The surface that the binder covers on this target, a 5'-deoxynucleotidase from Bacillota, is made of several helices and the loops around them. It mixes aromatic side chains with charged and polar ones.

Target sequence: MDAMQMITFVKDLERLKETTRSAYMKSGRRESVAEHSWRLAMFALVLKDHFPELNMSRVISMCLVHDLGEAYDGDVSATIKVNQQEKIRKEEEAVKRLTSTMALTNRNSILTLCKEYNKGITNEAKFVKALDKIETIIQHTQGKNPPGFDYTFNLTYGREYADHHPILKSLREEIDKETQKRIDENT

Starting binder, a 66-residue minibinder: QPPPGSKLTVKERAELYALMQKAHRRANGLPPGHDDGERMRERVQSMSPAERRRLLEELRRQEAQQ

This is the structural model for those sequences.
Amino acid sequence: MDAMQMITFVKDLERLKETTRSAYMKSGRRESVAEHSWRLAMFALVLKDHFPELNMSRVISMCLVHDLGEAYDGDVSATIKVNQQEKIRKEEEAVKRLTSTMALTNRNSILTLCKEYNKGITNEAKFVKALDKIETIIQHTQGKNPPGFDYTFNLTYGREYADHHPILKSLREEIDKETQKRIDENT
Amino acid sequence: QPPPGSKLTVKERAELYALMQKAHRRANGLPPGHDDGERMRERVQSMSPAERRRLLEELRRQEAQQ
């Protein structure tokens, strides 16, 4: 292991602290990708005993790395017509760039987790995707959003991901009540 | 039939988002439940009431042809 290569990688992770999301804090500032990923991992951690069938070490690792692809270009605003294949390719290239100084085994571990999340086929990946959307909606309901923020979008946003597990379904149903409150307050 | 340019109701906006997501997934071969993050909300928020109504009616026609 080369210590300077590892330190360089950790230094480069600052990019995720600078990359903002379309979710707002109670203070009104935009949430960073790093803050979102950290809280997602904490969310998985507090749920771990309810999901004994999942590899929670892998789940938590996936939470931490799932948005590394946003390090260079962030969340690019785009038209309704989106080339999804190009988006995936750019995100993979960003992760390769971010991990380029790492030893091959460490790099491959991160790349494999990101690919598993993106494919969404394993039970671990499905769990992370469901929790990711719930975590985001929680932030939308608690944050100081700009005027005209449309909460109605959240009622459909990622809902199907929660449908296959009763705990996830219950969590989603509870936050959807909060979404409805924000809709009612804005009509 | 609602007047051209009329504001969408909450129910109509929810329908617009659902139909937009369905169309997006179909065009890109994506699985059910997939979404493209916050971009769709931002796009609709930039539209006028008339643009939103026209888009909803167009997506309804496309859905009826399925």

All structures and binding effects described here are computed predictions, and none has been measured in a laboratory. Every edit is to the binder, and each variant is built on and compared with the running best. At first that is the starting design, which the model cannot place on the target with confidence.

## Variant 1: helix 1

What happens when Y17A, A18R and N28D remove a ring and add two charges to helix 1? The variant is less likely to bind, by the model, and is dropped. Neither design has a reliable pose, so contacts cannot say why.

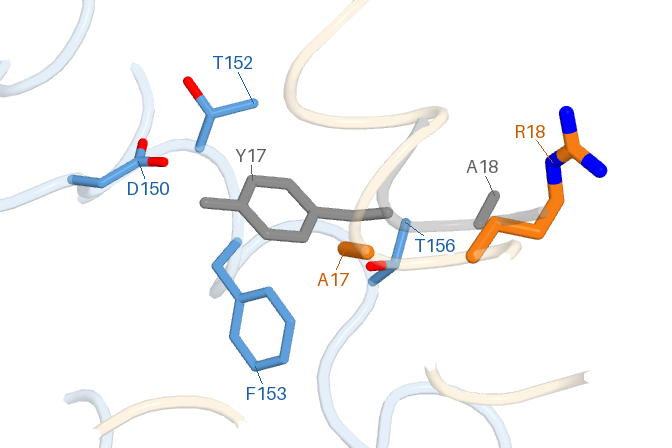
Y17A and A18R with target D150, T152, F153 and T156; close-ups show old side chains in gray, new ones in orange and target residues in blue. The close-ups each come from a single predicted structure, whose polar contacts are dashed; the discussion ignores those that don't recur across predictions.

## Variant 2: both sides of the loop

How do H24W in helix 1, L30P in the loop and E38H in helix 2 fare? The score is about level, so the start stays. The binder's placement remains uncertain, leaving no contacts to compare.

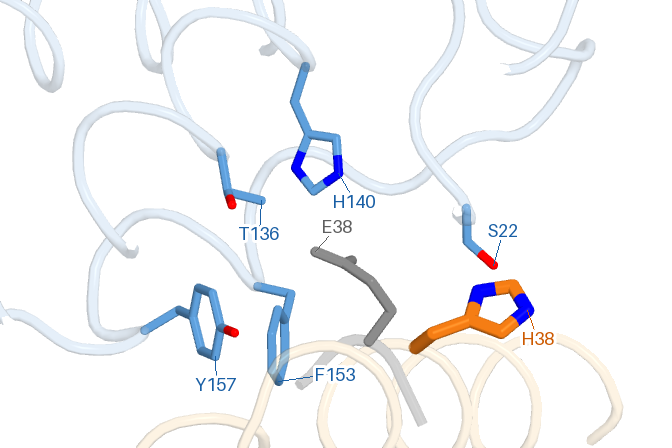
E38H with target S22, T136, H140, F153 and Y157.

## Variant 3: two lysines

What follows from R13K in helix 1 and Q45K in helix 2? This variant is probably inferior by the score and is not kept. One edit preserves a positive charge and the other adds one, but no dependable pose shows their effect.

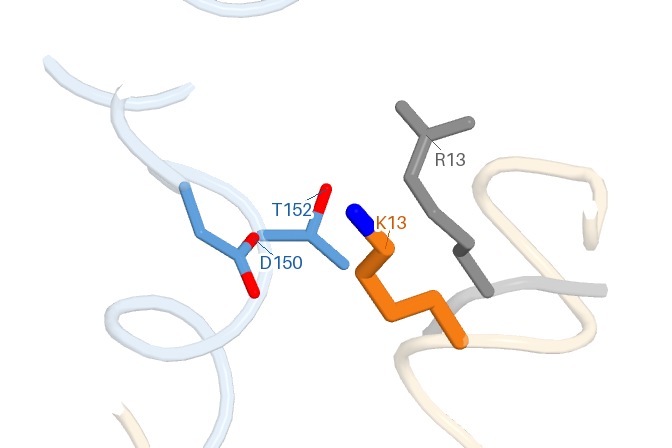
R13K with target D150 and T152.

## Variant 4: helix 2

What do R43Y and Q45S do in helix 2? By the model, they make binding less likely, and both are discarded. A charge is lost and a polar side chain shortened, though again there is no trustworthy interface to interpret.

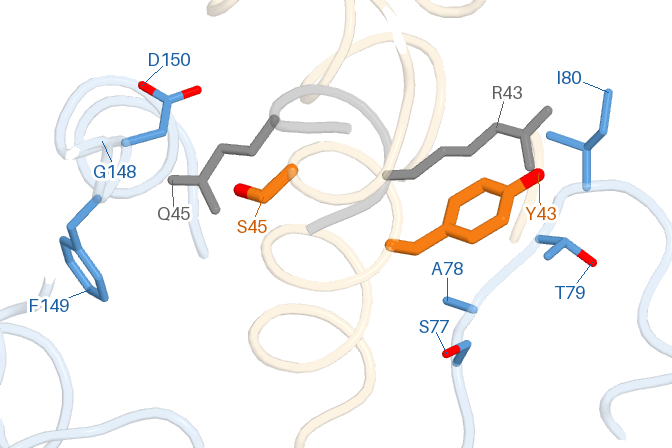
R43Y and Q45S with target S77 to I80 and G148 to D150.

## Variant 5: position 34

What comes of H34E, in helix 2? The variant is more likely to bind, by the model, and becomes the running best.

A confident pose now appears. Binder E34 forms a salt bridge with target R21, and its backbone hydrogen-bonds to target Y157. Glutamate offers a negative charge that histidine lacks, so pairing with the arginine plausibly anchors the binder.

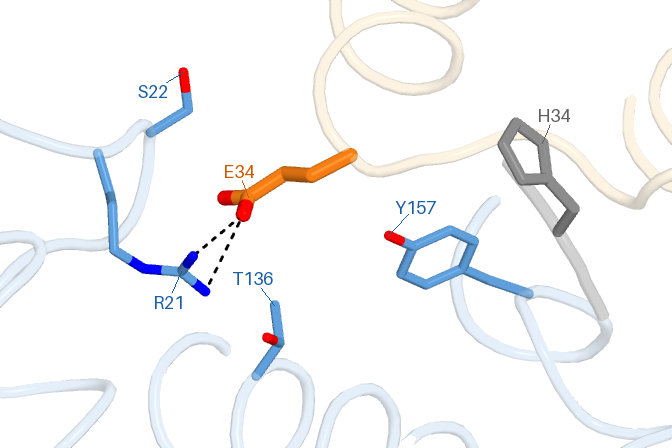
H34E with target R21, S22, T136 and Y157.

## Variant 6: positions 32 and 33

How does the loop respond to P32N and G33Y? The result is inferior by the score and is set aside.

Binder P32 only grazed target K133 and Y157, and binder G33 grazed that same tyrosine, yet the model can no longer place the variant reliably. Proline restricts a backbone and glycine permits unusual turns, so replacing them may disturb the loop's shape.

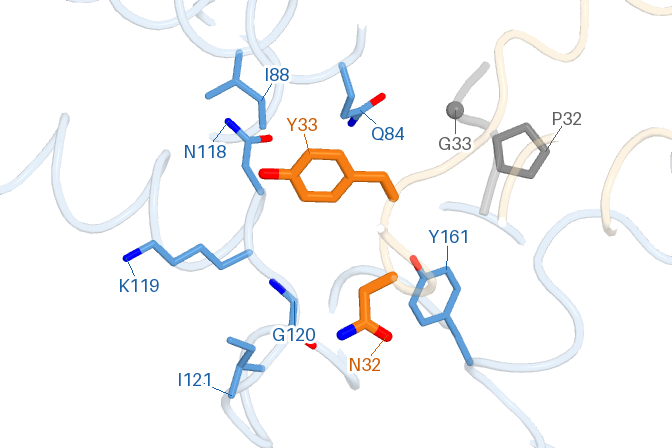
P32N and G33Y with target Q84, I88, N118 to I121 and Y161.

## Variant 7: positions 30 and 35

What is the effect of L30Q in the loop with D35A in helix 2? Binding becomes more likely, by the model, and both edits are carried forward.

Binder L30 brushed target Q84, N118 and Y161, whereas glutamine's amide hydrogen-bonds to the backbone of target N118. Alanine at 35 gives up only a faint contact with target K87. Binder E34 also gains packing on target R21 and a hydrogen bond to the backbone of target S22. The two edits cannot be credited separately.

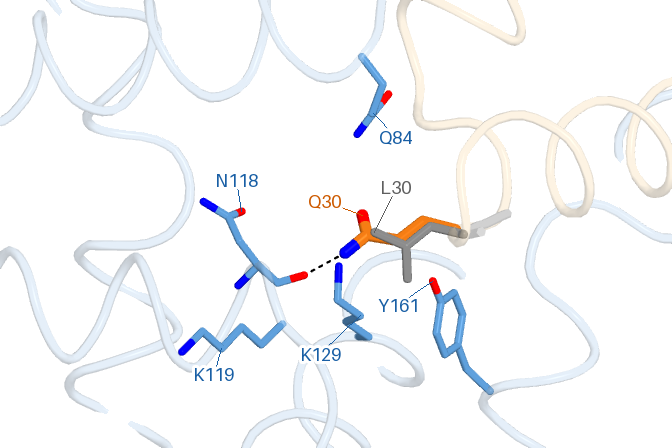
L30Q with target Q84, N118, K119, K129 and Y161.

## Variant 8: positions 14, 30 and 34

Where do A14G in helix 1, Q30Y in the loop and E34M in helix 2 lead? The score rates the variant inferior, so the running best stands.

Binder Y30 trades the bond to target N118 for a hydrogen bond to target Q84 and packing on Q84 and I88. Binder M34 still packs on target R21 and S22 but loses the salt bridge and the bond to S22. That loss may outweigh the gains, although glycine at the lightly contacting position 14 could also loosen its helix.

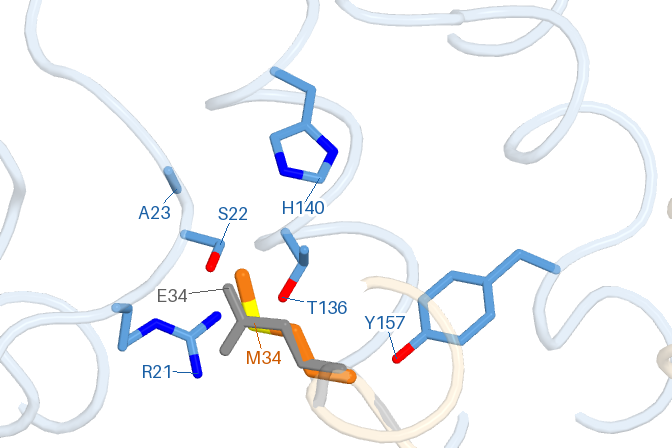
E34M with target R21, S22, A23, T136, H140 and Y157.

## Variant 9: along helix 1

How do A14S, Q21N and R25P in helix 1 turn out? The model finds binding far less likely, and none is kept.

The confident pose disappears. Binder A14 had little contact, but binder Q21 hydrogen-bonded to target T156 and the backbones of target F153 and Y157, while binder R25 made a salt bridge with target E160. Asparagine may be too short to reach those partners, and proline removes the charge and tends to break helices.

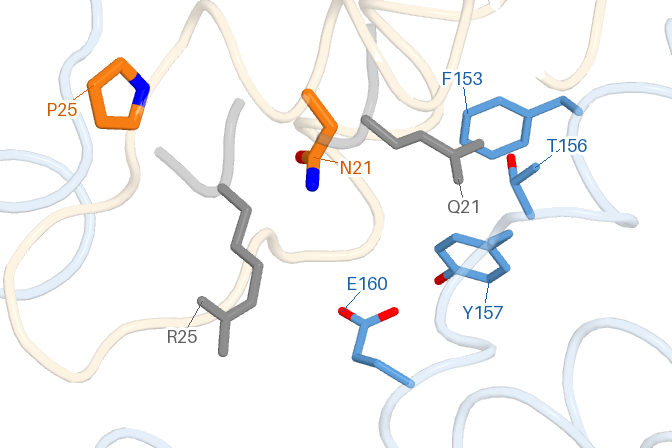
Q21N and R25P with target F153, T156, Y157 and E160.

## Variant 10: position 31

What does P31D do in the loop? By the model, binding is about as likely as before, and the running best is unchanged.

Binder P31 packed on target E160 and Y161. Aspartate adds a hydrogen bond to target Y161 but puts a negative charge near E160. Binder P32 gains a backbone bond to target Y157, while binder Q21 and Q30 lose bonds to the target's backbone. Gains and losses seem to cancel.

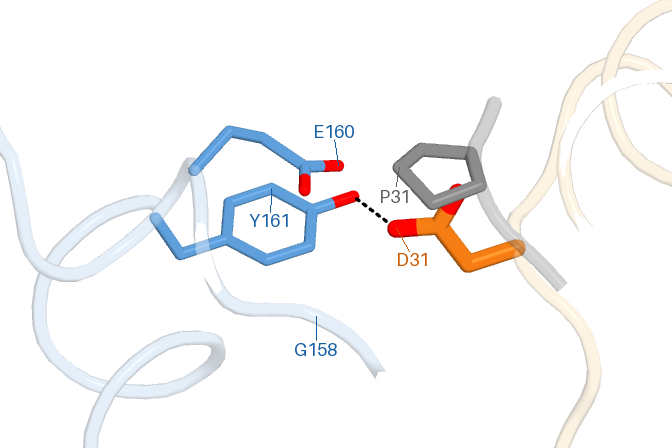
P31D with target G158, E160 and Y161.

## Variant 11: positions 13 and 24

What results from R13K with H24F, both in helix 1? The pair is inferior by the score and is dropped.

Lysine keeps the salt bridge to target D150 and adds packing on target T152, and phenylalanine, like histidine, hardly reaches target Q84. These contacts do not explain the decline. It may arise elsewhere, since binder Q21 loses its bonds to the backbones of target F153 and Y157.

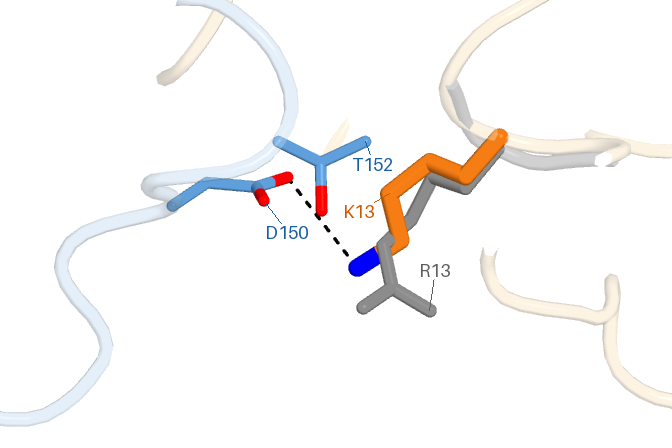
R13K with target D150 and T152.

## Variant 12: positions 31, 32 and 43

What happens when P31D and P32V in the loop join R43Q in helix 2? This variant is superior by the score and becomes the running best.

Binder D31 again bonds to target Y161 and lies near E160, but now also forms salt bridges with target K129 and K133. Binder V32 packs on target Y157, and its backbone bonds to target K133 and Y157. Binder Q21 loses two bonds to the target's backbone.

Since P31D alone made little difference, its companions appear to matter. Replacing the second proline may let the aspartate reach the lysines. Position 43 has no lasting contact before or after, but an indirect effect remains possible.

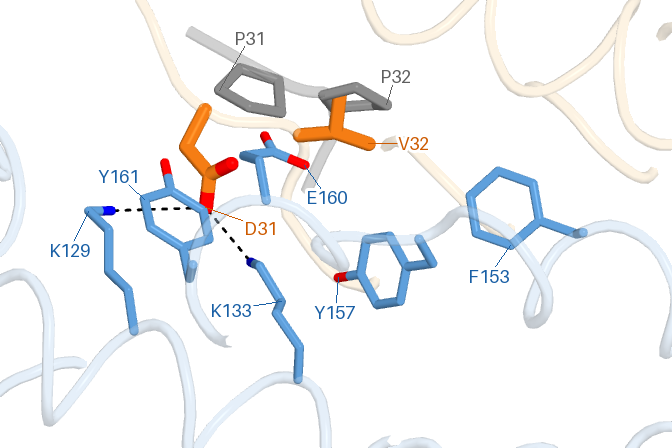
P31D and P32V with target K129, K133, F153, Y157, E160 and Y161.

## Variant 13: position 42

What does the charge reversal E42K do in helix 2? The score barely moves, and the edit is not adopted. Neither side chain has a steady target contact, which may explain the tolerance. Binder E34 and R41 each lose a hydrogen bond to target S22 without evident cost.

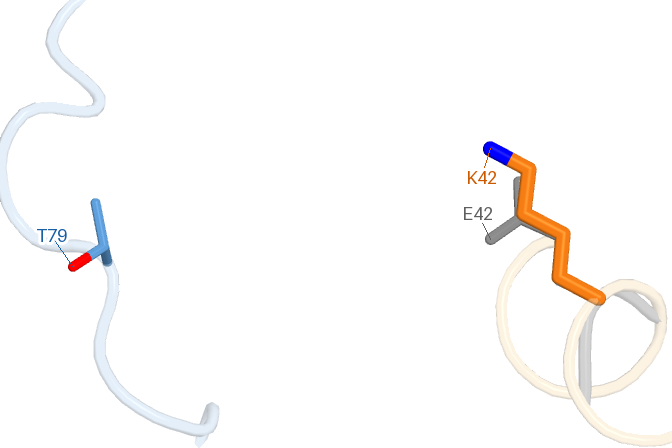
E42K with target T79.

## Variant 14: positions 17 and 33

How do Y17R in helix 1 and G33A in the loop compare? The variant is far less likely to bind, by the model, and is rejected.

No reliable pose remains. Binder Y17 hydrogen-bonded to target D150 and packed on D150, T152 and F153, a fit that flexible arginine may not reproduce. The backbone of binder G33 bonded to target Y157, and even a methyl group could strain that turn. Either edit could be responsible.

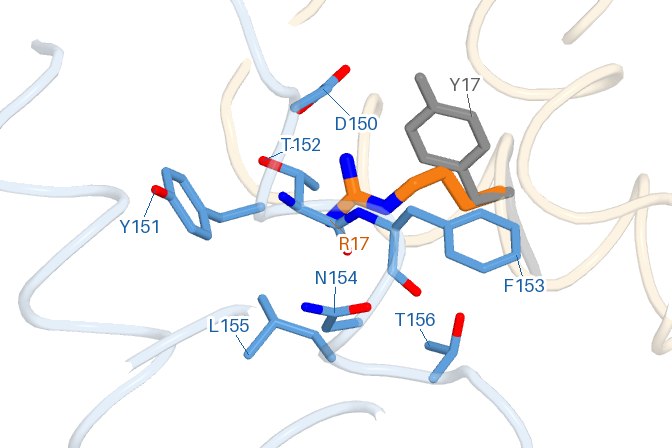
Y17R with target D150 to T156.

## Variant 15: positions 17 and 41

What about Y17E in helix 1 with R41M in helix 2? The score rates this far inferior, and the running best stays.

The placement again becomes uncertain. Glutamate removes the ring and would bring a like charge toward target D150. Binder R41 packed on target F149, D150 and F153 and hydrogen-bonded to target S22, a bond methionine is poorly suited to replace. Altering two contacts with one patch may be too disruptive.

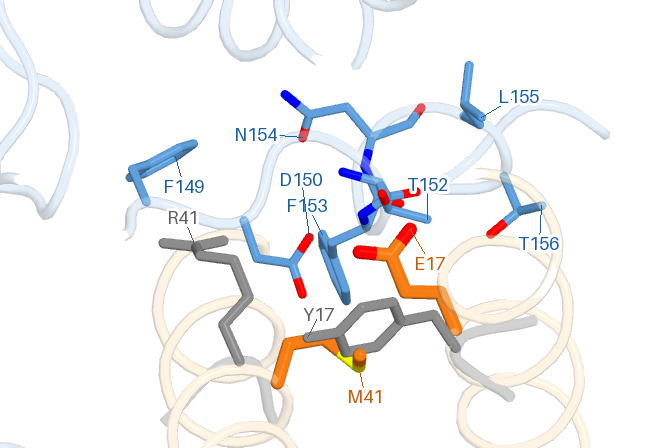
R41M and Y17E with target F149, D150 and T152 to T156.

## Variant 16: positions 38 and 49

What follows from E38M in helix 2 and P49D in helix 3? By the model, the variant is more likely to bind, and it becomes the running best.

Binder E38 packed on target S22. Methionine keeps that contact and adds target F149, whose ring suits a nonpolar neighbour. Binder R41 exchanges its bond to target S22 for bonds to target N154 and the D150 backbone. Position 49 has no steady contact either way, so E38M is the likelier cause, though it is not tested alone.

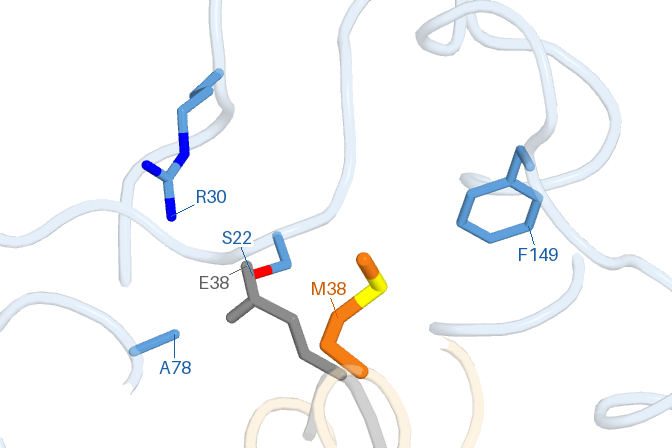
E38M with target S22, R30, A78 and F149.

## Variant 17: positions 21 and 31

What do Q21R in helix 1 and D31P in the loop produce? Binding is far less likely, by the model, so neither is retained.

The model loses confidence in the pose. Binder Q21 packed on target F153 and Y157 and bonded to T156, where arginine may be too bulky. Proline at 31 cannot make aspartate's salt bridges to target K129 and K133. Earlier designs held a pose with that proline, so the trouble may lie with Q21R or the changed loop context.

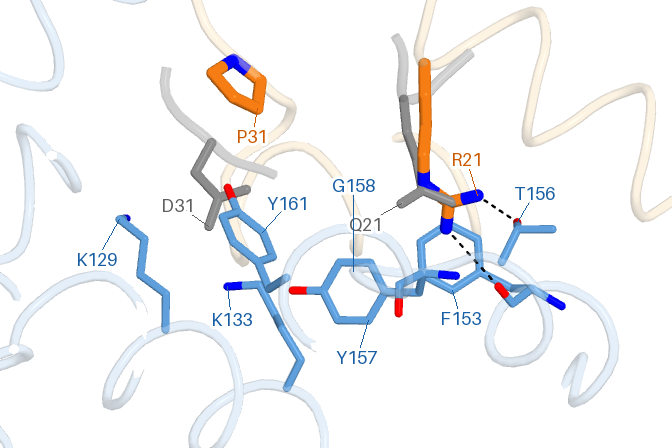
Q21R and D31P with target K129, K133, F153, T156, Y157, G158 and Y161.

## What this target wants

The best design overall is variant 16, which carries L30Q, P31D, P32V, H34E, D35A, E38M, R43Q and P49D. It is far superior to the start by the score and has a confident predicted interface.

Final sequence: QPPPGSKLTVKERAELYALMQKAHRRANGQDVGEADGMRMREQVQSMSDAERRRLLEELRRQEAQQ

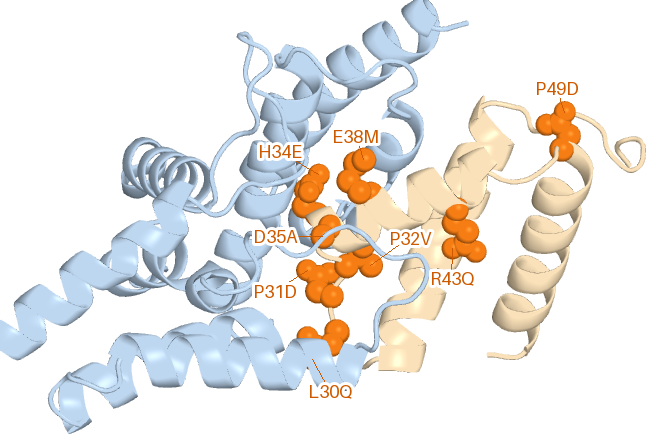
The whole final complex, with the target in pale blue, the binder in pale orange and side chains that differ from the start as orange spheres.

The predictions favor an acidic side chain at binder position 34, facing target R21; this is the only improvement traced to a single edit. In the loop they favor glutamine at 30, aspartate at 31 together with valine at 32, and glycine at 33, a combination that engages target I88, K129, K133, Y157 and Y161.

Around target F149 to Y157, they favor an aromatic hydrogen-bonding residue at binder 17, glutamine at 21, a nonpolar chain at 38 and arginine at 41. Binder R13 and R25 flank this patch, pairing with target D150 and E160, while binder D36 pairs with target K87.

The predictions discourage charged replacements for binder Y17, shortening or enlarging Q21, proline within helix 1, a side chain at 33, and removing the charge at 34 or 41. These warnings come from combined edits, so each is an inference about which change did the harm.